Changes to a minibinder against a helix-turn-helix regulator

The target is a helix-turn-helix transcriptional regulator from Oceanospirillales.

Target sequence: MNEPTNVQIINDNAGQPAFAVVPYSEWLKLSAHASDEALIPHEVVEIMVNKNVSLLSAWRRFKKLTQAEMGQRLNTTQAAVAQLEAVGNTPHEATLHRWANALNVSVDALRED

Starting binder sequence: MSEEQVVLLKKGDYYFAFVRKDGEISFWIFDENGTLLSSTDPGEPKKPFSRREFRLVKEAYEEALRRLRQ

The two are predicted to dock like this:
Amino acid sequence: MNEPTNVQIINDNAGQPAFAVVPYSEWLKLSAHASDEALIPHEVVEIMVNKNVSLLSAWRRFKKLTQAEMGQRLNTTQAAVAQLEAVGNTPHEATLHRWANALNVSVDALRED
Amino acid sequence: MSEEQVVLLKKGDYYFAFVRKDGEISFWIFDENGTLLSSTDPGEPKKPFSRREFRLVKEAYEEALRRLRQ
Repeated sequence: MNEPTNVQIINDNAGQPAFAVVPYSEWLKLSAHASDEALIPHEVVEIMVNKNVSLLSAWRRFKKLTQAEMGQRLNTTQAAVAQLEAVGNTPHEATLHRWANALNVSVDALRED
Repeated sequence: MSEEQVVLLKKGDYYFAFVRKDGEISFWIFDENGTLLSSTDPGEPKKPFSRREFRLVKEAYEEALRRLRQ
């Protein structure tokens, strides 16, 4: 059954909308919507702040990986990892996607901008 | 000469407190009603951040760093 959504508006005494009554199934969809965004765990932010490191470095540390181990996943050197995650560095999109894959996280969770 | 050890900031709809003690930075994030959302303190809420929230935290942290004592 493909029924149109019935939204009932309840106005205040001034005739302005005050409440909307939505079907419960629509309410469940609206309430669940905020969970689709890429999320950055509190601990990642805590590491970034406490160690004063980049977001990439914070994620690597959160995943309990050394720079050498991260290098193995990226098929690069420890030195290259250190340069890529240096504070103030702006990695290219391709680099961010390789890091996202290696860390098993959303690329959007690695963006500092 | 007075150096800050505590920085209180408002960014967007959030309030931030940053405290430097013994070389470590603790932070608290409150919503516009003063409800604690996230904190470095043990046992307090540890809310994950959306990208929008992260940008505000980063802006607040960068400003706090300029004001906090080394």

All structures and binding effects described here are computed predictions, and none has been measured.

Step 1. The binder changes modeled here are Ser38Gln and Val57Leu, and they appear to enhance binding over the starting design. Gln38, on strand 4, keeps serine's hydrogen bond to target His42 and also packs against it. In the helix, Leu57 rests on target Val45, which valine only grazed. Both longer side chains plausibly tighten the fit, though their contributions cannot be separated. This design becomes the reference.

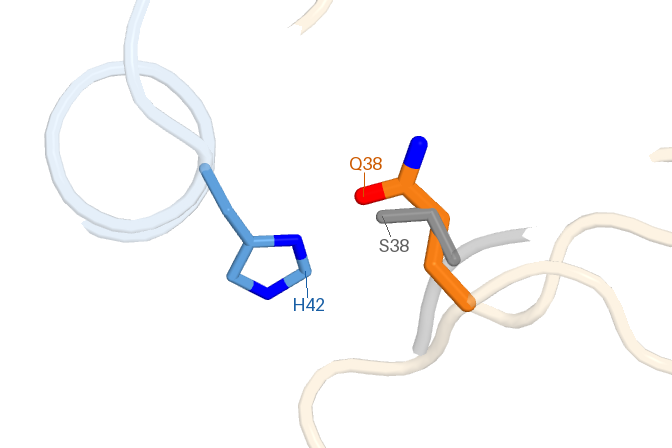
Ser38Gln beside target His42, with the old side chain in gray, the new one in orange and the target in blue. These views use one predicted model apiece and draw its polar contacts as dashes; the text follows the consensus of the predictions, so the two can differ.

Step 2. Relative to the reference, a binder with the helix changes Arg51Lys and Tyr61Ile is predicted to bind worse. Lys51 still hydrogen-bonds to the backbone of target Arg111 and adds a bond to that of Asp108, but packs on target Ala38 instead of Arg111. Ile61 stays against target Val49 without tyrosine's hydrogen bonds. Binder Phe27 also loses its packing on target His42, Val45 and Val49, so the cost may be partly indirect. Neither change is kept.

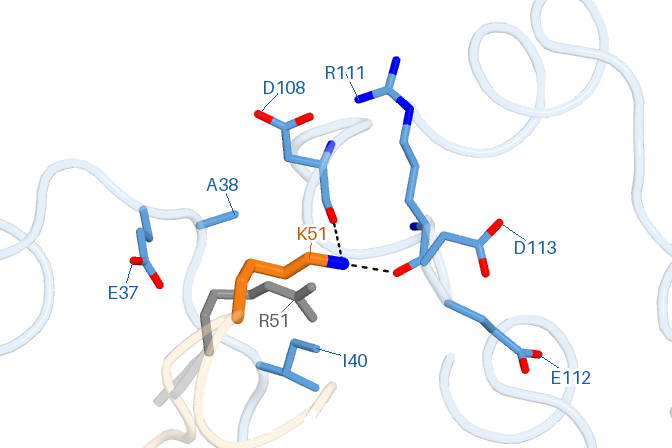
Arg51Lys among target residues including Ala38, Asp108 and Arg111.

Step 3. If Lys11Leu is made, the binder is expected to bind about equally well. Neither side chain at this strand 1 position has a lasting contact with the target, which fits the neutral result. The reference keeps Lys11.

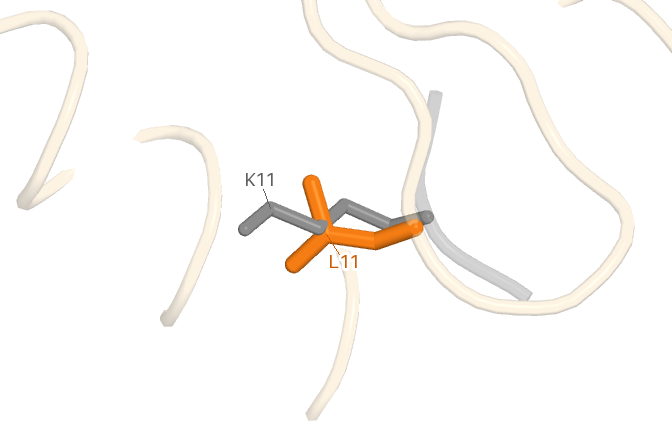
Lys11Leu, with no target residue near enough to draw.

Step 4. The modeled change is Trp28Asp, and it appears to strengthen binding. Position 28 lies on strand 3, and neither tryptophan nor aspartate engages the target consistently, so the contacts do not explain the gain. Asp28 joins the reference.

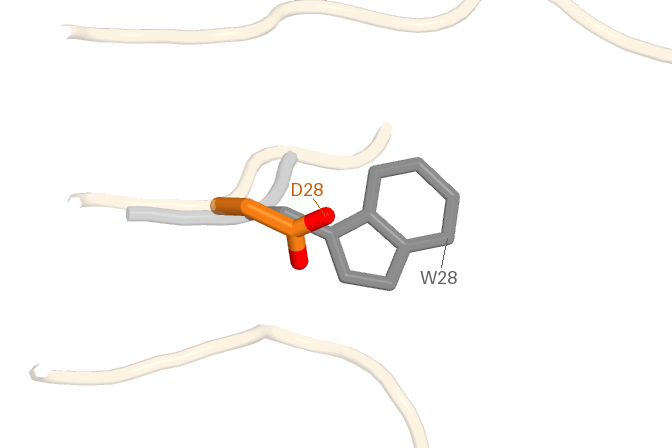
Trp28Asp, with no target residue within drawing range.

Step 5. Compared with the reference, Tyr61Gly is predicted to bind worse. From the helix, tyrosine packs on target Val49 and hydrogen-bonds to its backbone and to target Asn52. Glycine keeps none of this. Uncovering the valine is a likely cost, and glycine also tends to destabilize helices. The change is dropped.

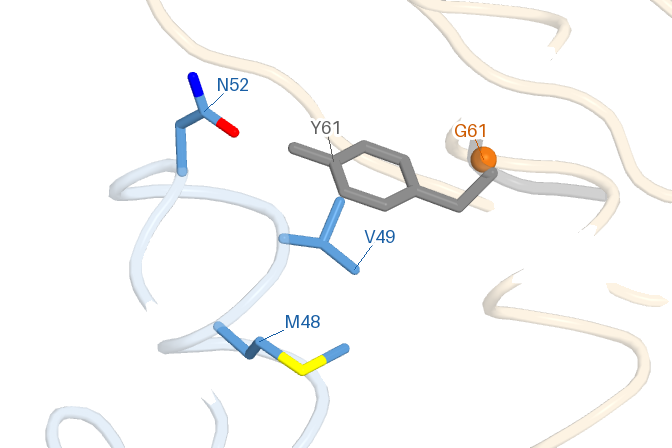
Tyr61Gly near target Met48, Val49 and Asn52.

Step 6. If Glu24Lys, Arg51Asn, Leu57Ile and Lys58Leu are made, predicted binding is far worse. The variant cannot be placed reliably, so only the old contacts are informative. On strand 3, Glu24 lies against target Asn50. In the helix, Arg51 bonds to the backbone of target Asp108 and Asp113, Leu57 covers target Val45, and Lys58 forms a salt bridge with target Glu112. Removing both positive charges from beside the target's acidic tail is one possible cause. The reference stands.

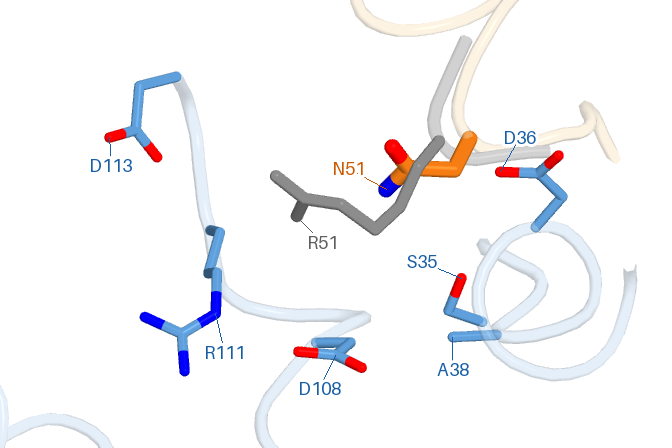
Arg51Asn, overlaid on the reference pose, near target Asp108, Arg111 and Asp113.

Step 7. This model combines Leu9Phe, Phe16Tyr, Asp28Tyr and Leu57Ile, which appear to impair binding. The three strand positions have no persistent target contact before or after. Ile57 still meets target Val45, and binder Phe27 even gains packing on target Glu46. The contacts leave the decline unexplained, although giving up Asp28, helpful in step 4, may contribute. None is kept.

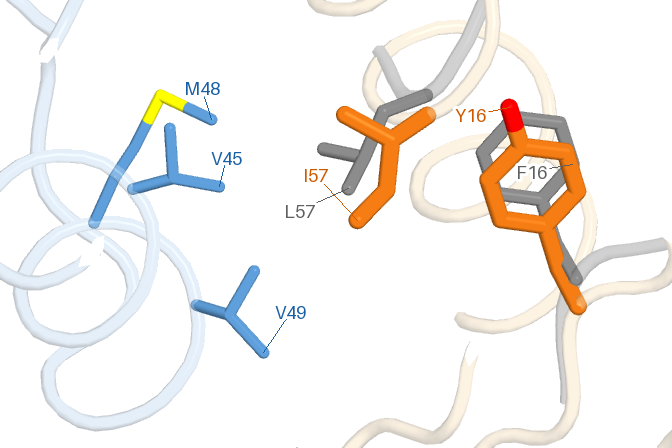
Leu57Ile and Phe16Tyr, shown with target Val45, Met48 and Val49.

Step 8. Against the reference, a binder with Glu44Leu, Glu59Ala, Tyr61Phe and Arg69Ala is predicted to bind better. Phe61 keeps an aromatic ring on target Val49 while giving up the hydroxyl's hydrogen bonds, which suggests that these bonds are dispensable. Loop position 44 and helix positions 59 and 69 have no stable target contact in either form. No new contact explains the gain, and no single change can take the credit. All four carry forward.

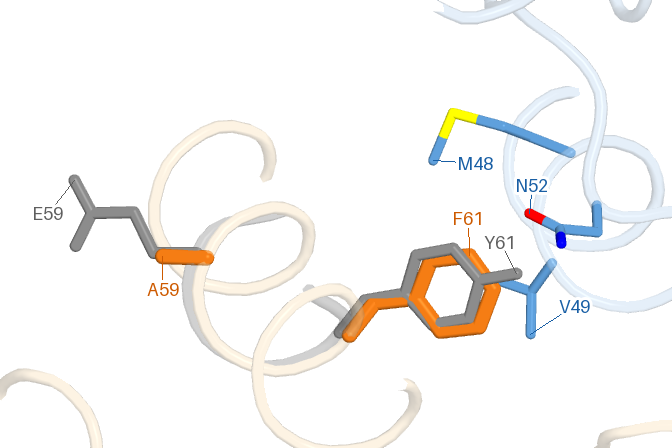
Tyr61Phe and Glu59Ala, shown with target Met48, Val49 and Asn52.

Step 9. With Phe54Leu, the binder is expected to bind worse. Phe54 projects from the helix onto a hydrophobic patch of target Ile40, Val45, Met48 and Leu55, and also touches target Glu112. Leucine reaches the patch but misses the glutamate. Binder Lys58 gains packing on target Met48, while binder Arg51 loses its bond to the backbone of target Arg111. The broad ring probably fills this site more fully, and Phe54 stays.

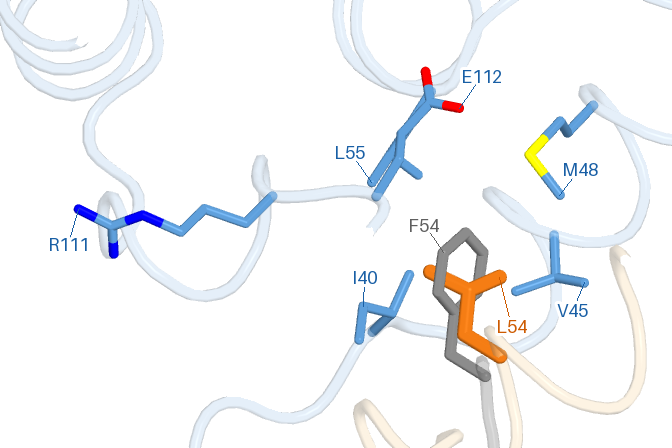
Phe54Leu among target residues including Ile40, Val45, Met48 and Leu55.

Step 10. What is modeled here is Phe54Val, and it appears to weaken binding. Of the ring's partners, the short valine reaches only target Ile40. Binder Arg51 gains a salt bridge to target Asp108 but loses its bond to target Arg111 and sits near that like charge. Binder Lys58 stops packing on target Glu112. The site again seems underfilled, and the reference is unchanged.

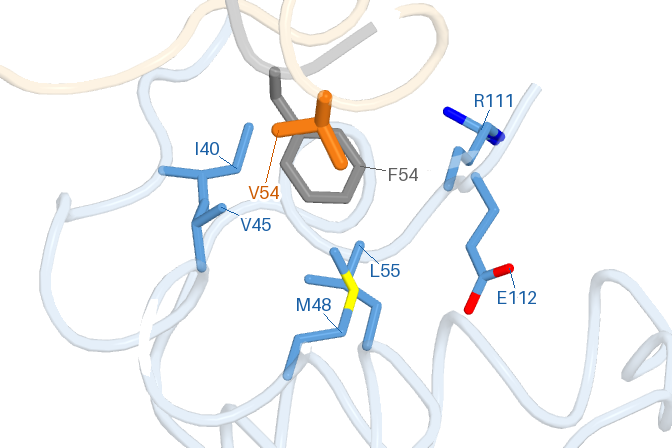
Phe54Val among target residues including Ile40, Met48 and Glu112.

Step 11. Relative to the reference, Phe27Tyr, Thr40Phe, Phe49Leu and Leu57Val together give far worse predicted binding. Tyr27, on strand 3, trades packing on target His42 for a hydrogen bond. Loop residue Phe40 only brushes target Glu46, where threonine packed, and Val57 scarcely reaches target Val45. Leu49 preserves its loop contacts. Several losses of packing may add up, despite a new salt bridge from binder Lys46 to target Glu46. The set is discarded.

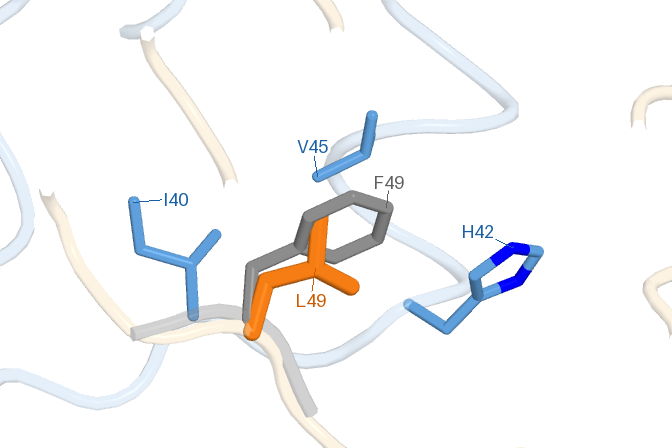
Phe49Leu beside target Ile40, His42 and Val45.

Step 12. If the loop changes Phe49Lys and Ser50Asn are made, the binder is expected to bind far worse. Lys49 keeps the backbone-to-backbone bond with target Ile40, but a hydrogen bond to target His42 replaces the ring's packing on His42 and Val45. Position 50 remains peripheral. The binder shifts, and its Ser39 and Pro48 lose their contacts with target His42 and Leu39, respectively. A charged chain probably substitutes poorly for the nonpolar ring, though that change is not isolated. Neither is kept.

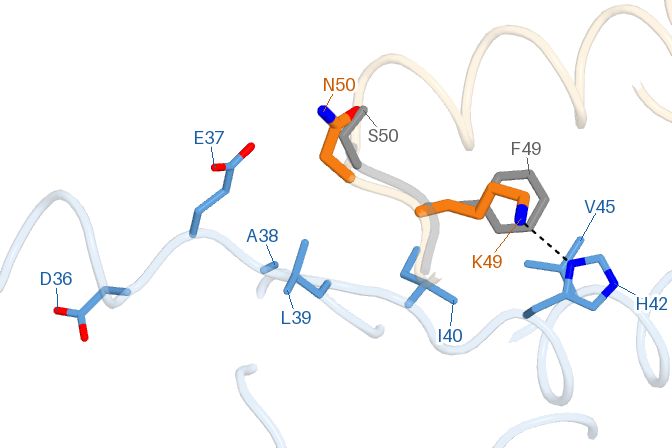
Phe49Lys and Ser50Asn near target residues including Leu39, Ile40, His42 and Val45.

Step 13. The model now carries Lys46Tyr, Lys47Leu, Phe54Trp and Lys58Ala, which appear to impair binding severely. No dependable arrangement of the complex emerges. In the reference, loop residue Lys46 packs on target His42 and Lys47 skims it. Tryptophan may be too large for the Phe54 site, and alanine cannot form the salt bridge to target Glu112, but neither cause is established. The reference holds.

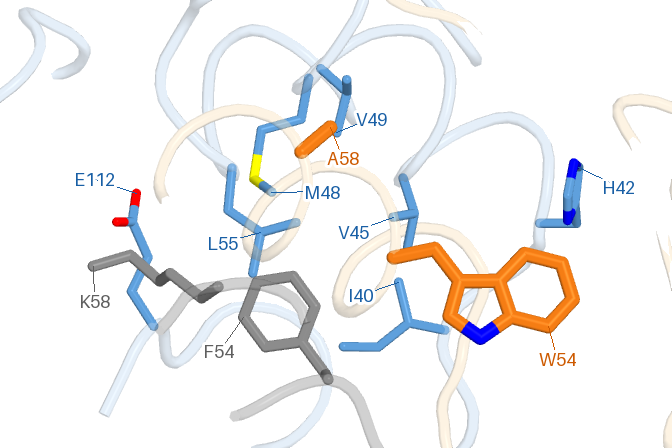
Phe54Trp and Lys58Ala, overlaid on the reference pose, near target Ile40, Val45, Met48 and Glu112.

Step 14. Compared with the reference, Lys46Tyr alone is predicted to bind worse. Both side chains lie against target His42, so the contacts offer no clear reason. The loss is smaller than in step 13, suggesting that the other changes there added to it. Lys46 stays.

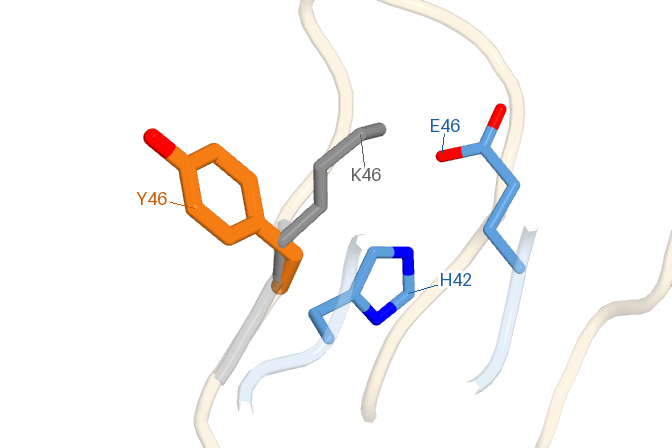
Lys46Tyr beside target His42 and Glu46.

Step 15. If Thr40Ser, Leu44Glu, Leu57Val and Phe61Tyr are made, computed binding is worse. Ser40 lacks threonine's methyl group and hardly meets target Glu46, although binder Phe27 now packs there. Glu44 has no regular target contact, and the smaller Val57 still touches target Val45. Tyr61 regains its hydrogen bonds to target Val49 and Asn52. Reduced bulk at positions 40 and 57 may outweigh those bonds. Nothing carries forward.

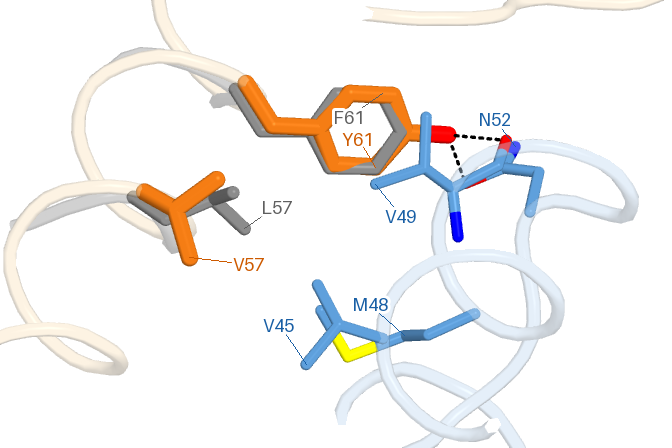
Phe61Tyr and Leu57Val near target Val45, Met48, Val49 and Asn52.

Step 16. Modeled together, Ile25Thr, Lys47Tyr, Pro48Ala and Arg55Lys appear to leave binding about the same. Each keeps its predecessor's partner: Thr25 on strand 3 meets target Val49, loop residue Tyr47 grazes target His42, Ala48 meets target Leu39, and helix residue Lys55 meets target Asp113. Thr25 adds a backbone hydrogen bond with target Asn50 and binder Glu24 forms a salt bridge with target Lys51, while binder Gln38 loses packing on target His42. These effects may offset one another, and the reference is retained.

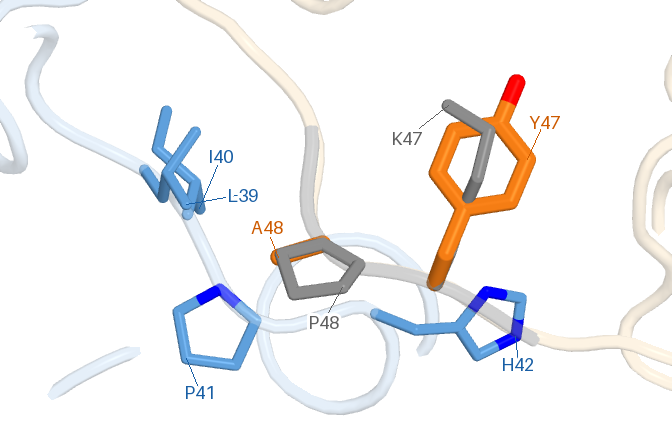
Pro48Ala and Lys47Tyr beside target Leu39, Ile40, Pro41 and His42.

Step 17. Against the reference, Phe27Val with Arg51Gln is predicted to bind far worse. Val27 loses the ring's packing on target His42, Val45 and Val49, and binder Phe18 also leaves Val49. Gln51 contacts target Asp108 in place of arginine's bonds to target Arg111 and Asp113, including the salt bridge to the latter. Lost nonpolar cover and lost charge pairing could both matter. Both changes are dropped.

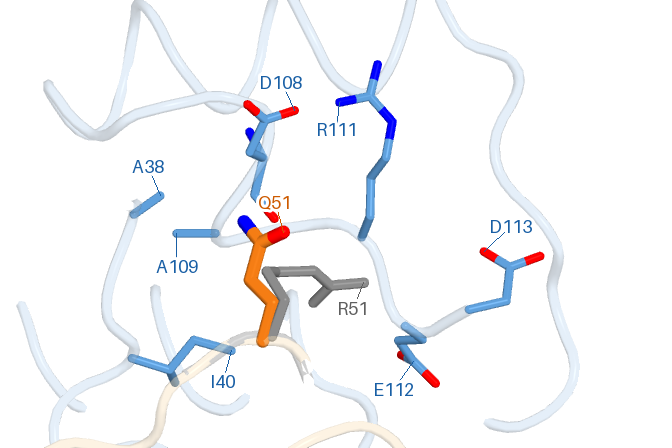
Arg51Gln among target residues including Asp108, Arg111 and Asp113.

Step 18. With Gln38Ile, Lys46Arg, Arg51Ile and Leu57Glu, the binder is expected to bind far worse. Its placement is too uncertain to read new contacts. Arg46 conserves the charge beside target His42, but isoleucine side chains cannot reproduce the polar bonds of Gln38 to target His42 or Arg51 to the target's tail. Glu57 also puts a charge where leucine covered target Val45. Any of these could contribute, and none is kept.

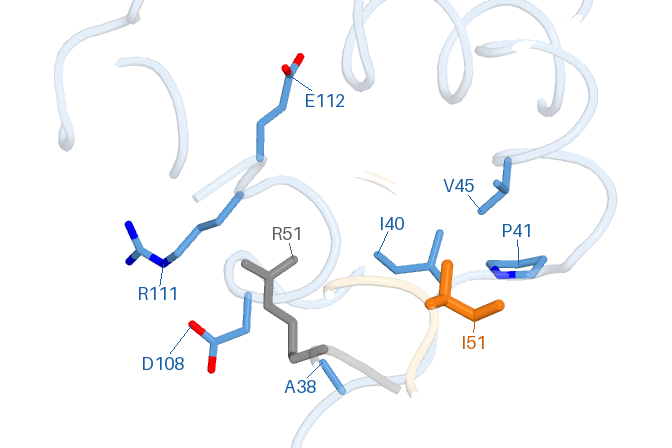
Arg51Ile, overlaid on the reference pose, near target Ile40, Asp108 and Arg111.

The best design is the reference from step 8, carrying Trp28Asp, Ser38Gln, Glu44Leu, Val57Leu, Glu59Ala, Tyr61Phe and Arg69Ala. It is predicted to bind far better than the start, with a confidently modeled interface.

Final binder sequence: MSEEQVVLLKKGDYYFAFVRKDGEISFDIFDENGTLLQSTDPGLPKKPFSRREFRLLKAAFEEALRRLAQ

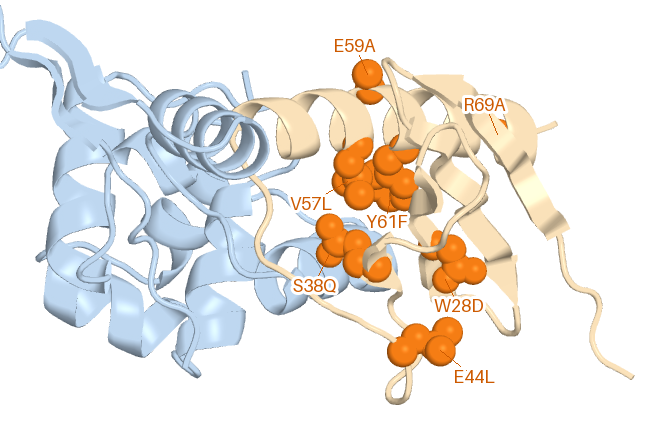
The final complex, with the target in pale blue, the binder in pale orange and side chains that differ from the start as orange spheres.

The predictions favor close nonpolar cover of target Ile40, Val45, Met48, Val49 and Leu55. Binder Phe54 has the clearest support, outperforming leucine and valine in single changes. Combined changes point to Phe27, Phe49 and Leu57 around it. Position 61 appears to need an aromatic ring on target Val49, with the hydroxyl optional. Asp28 is also favored, for reasons the contacts do not reveal.

At the rim, the favored binder surrounds target His42 with Gln38, Ser39 and Lys46, pairs its Phe49 backbone with target Ile40, and offers Arg51 and Lys58 to target Asp113 and Glu112. Binder positions 11, 25, 47, 48 and 55 tolerate the changes tried. The predictions argue against a smaller residue at 54, glycine at 61 and tyrosine at 46. Less directly, they argue against shrinking 27 or 57, placing charge at 49 or 57, and removing the long positive side chains that face the target's acidic tail.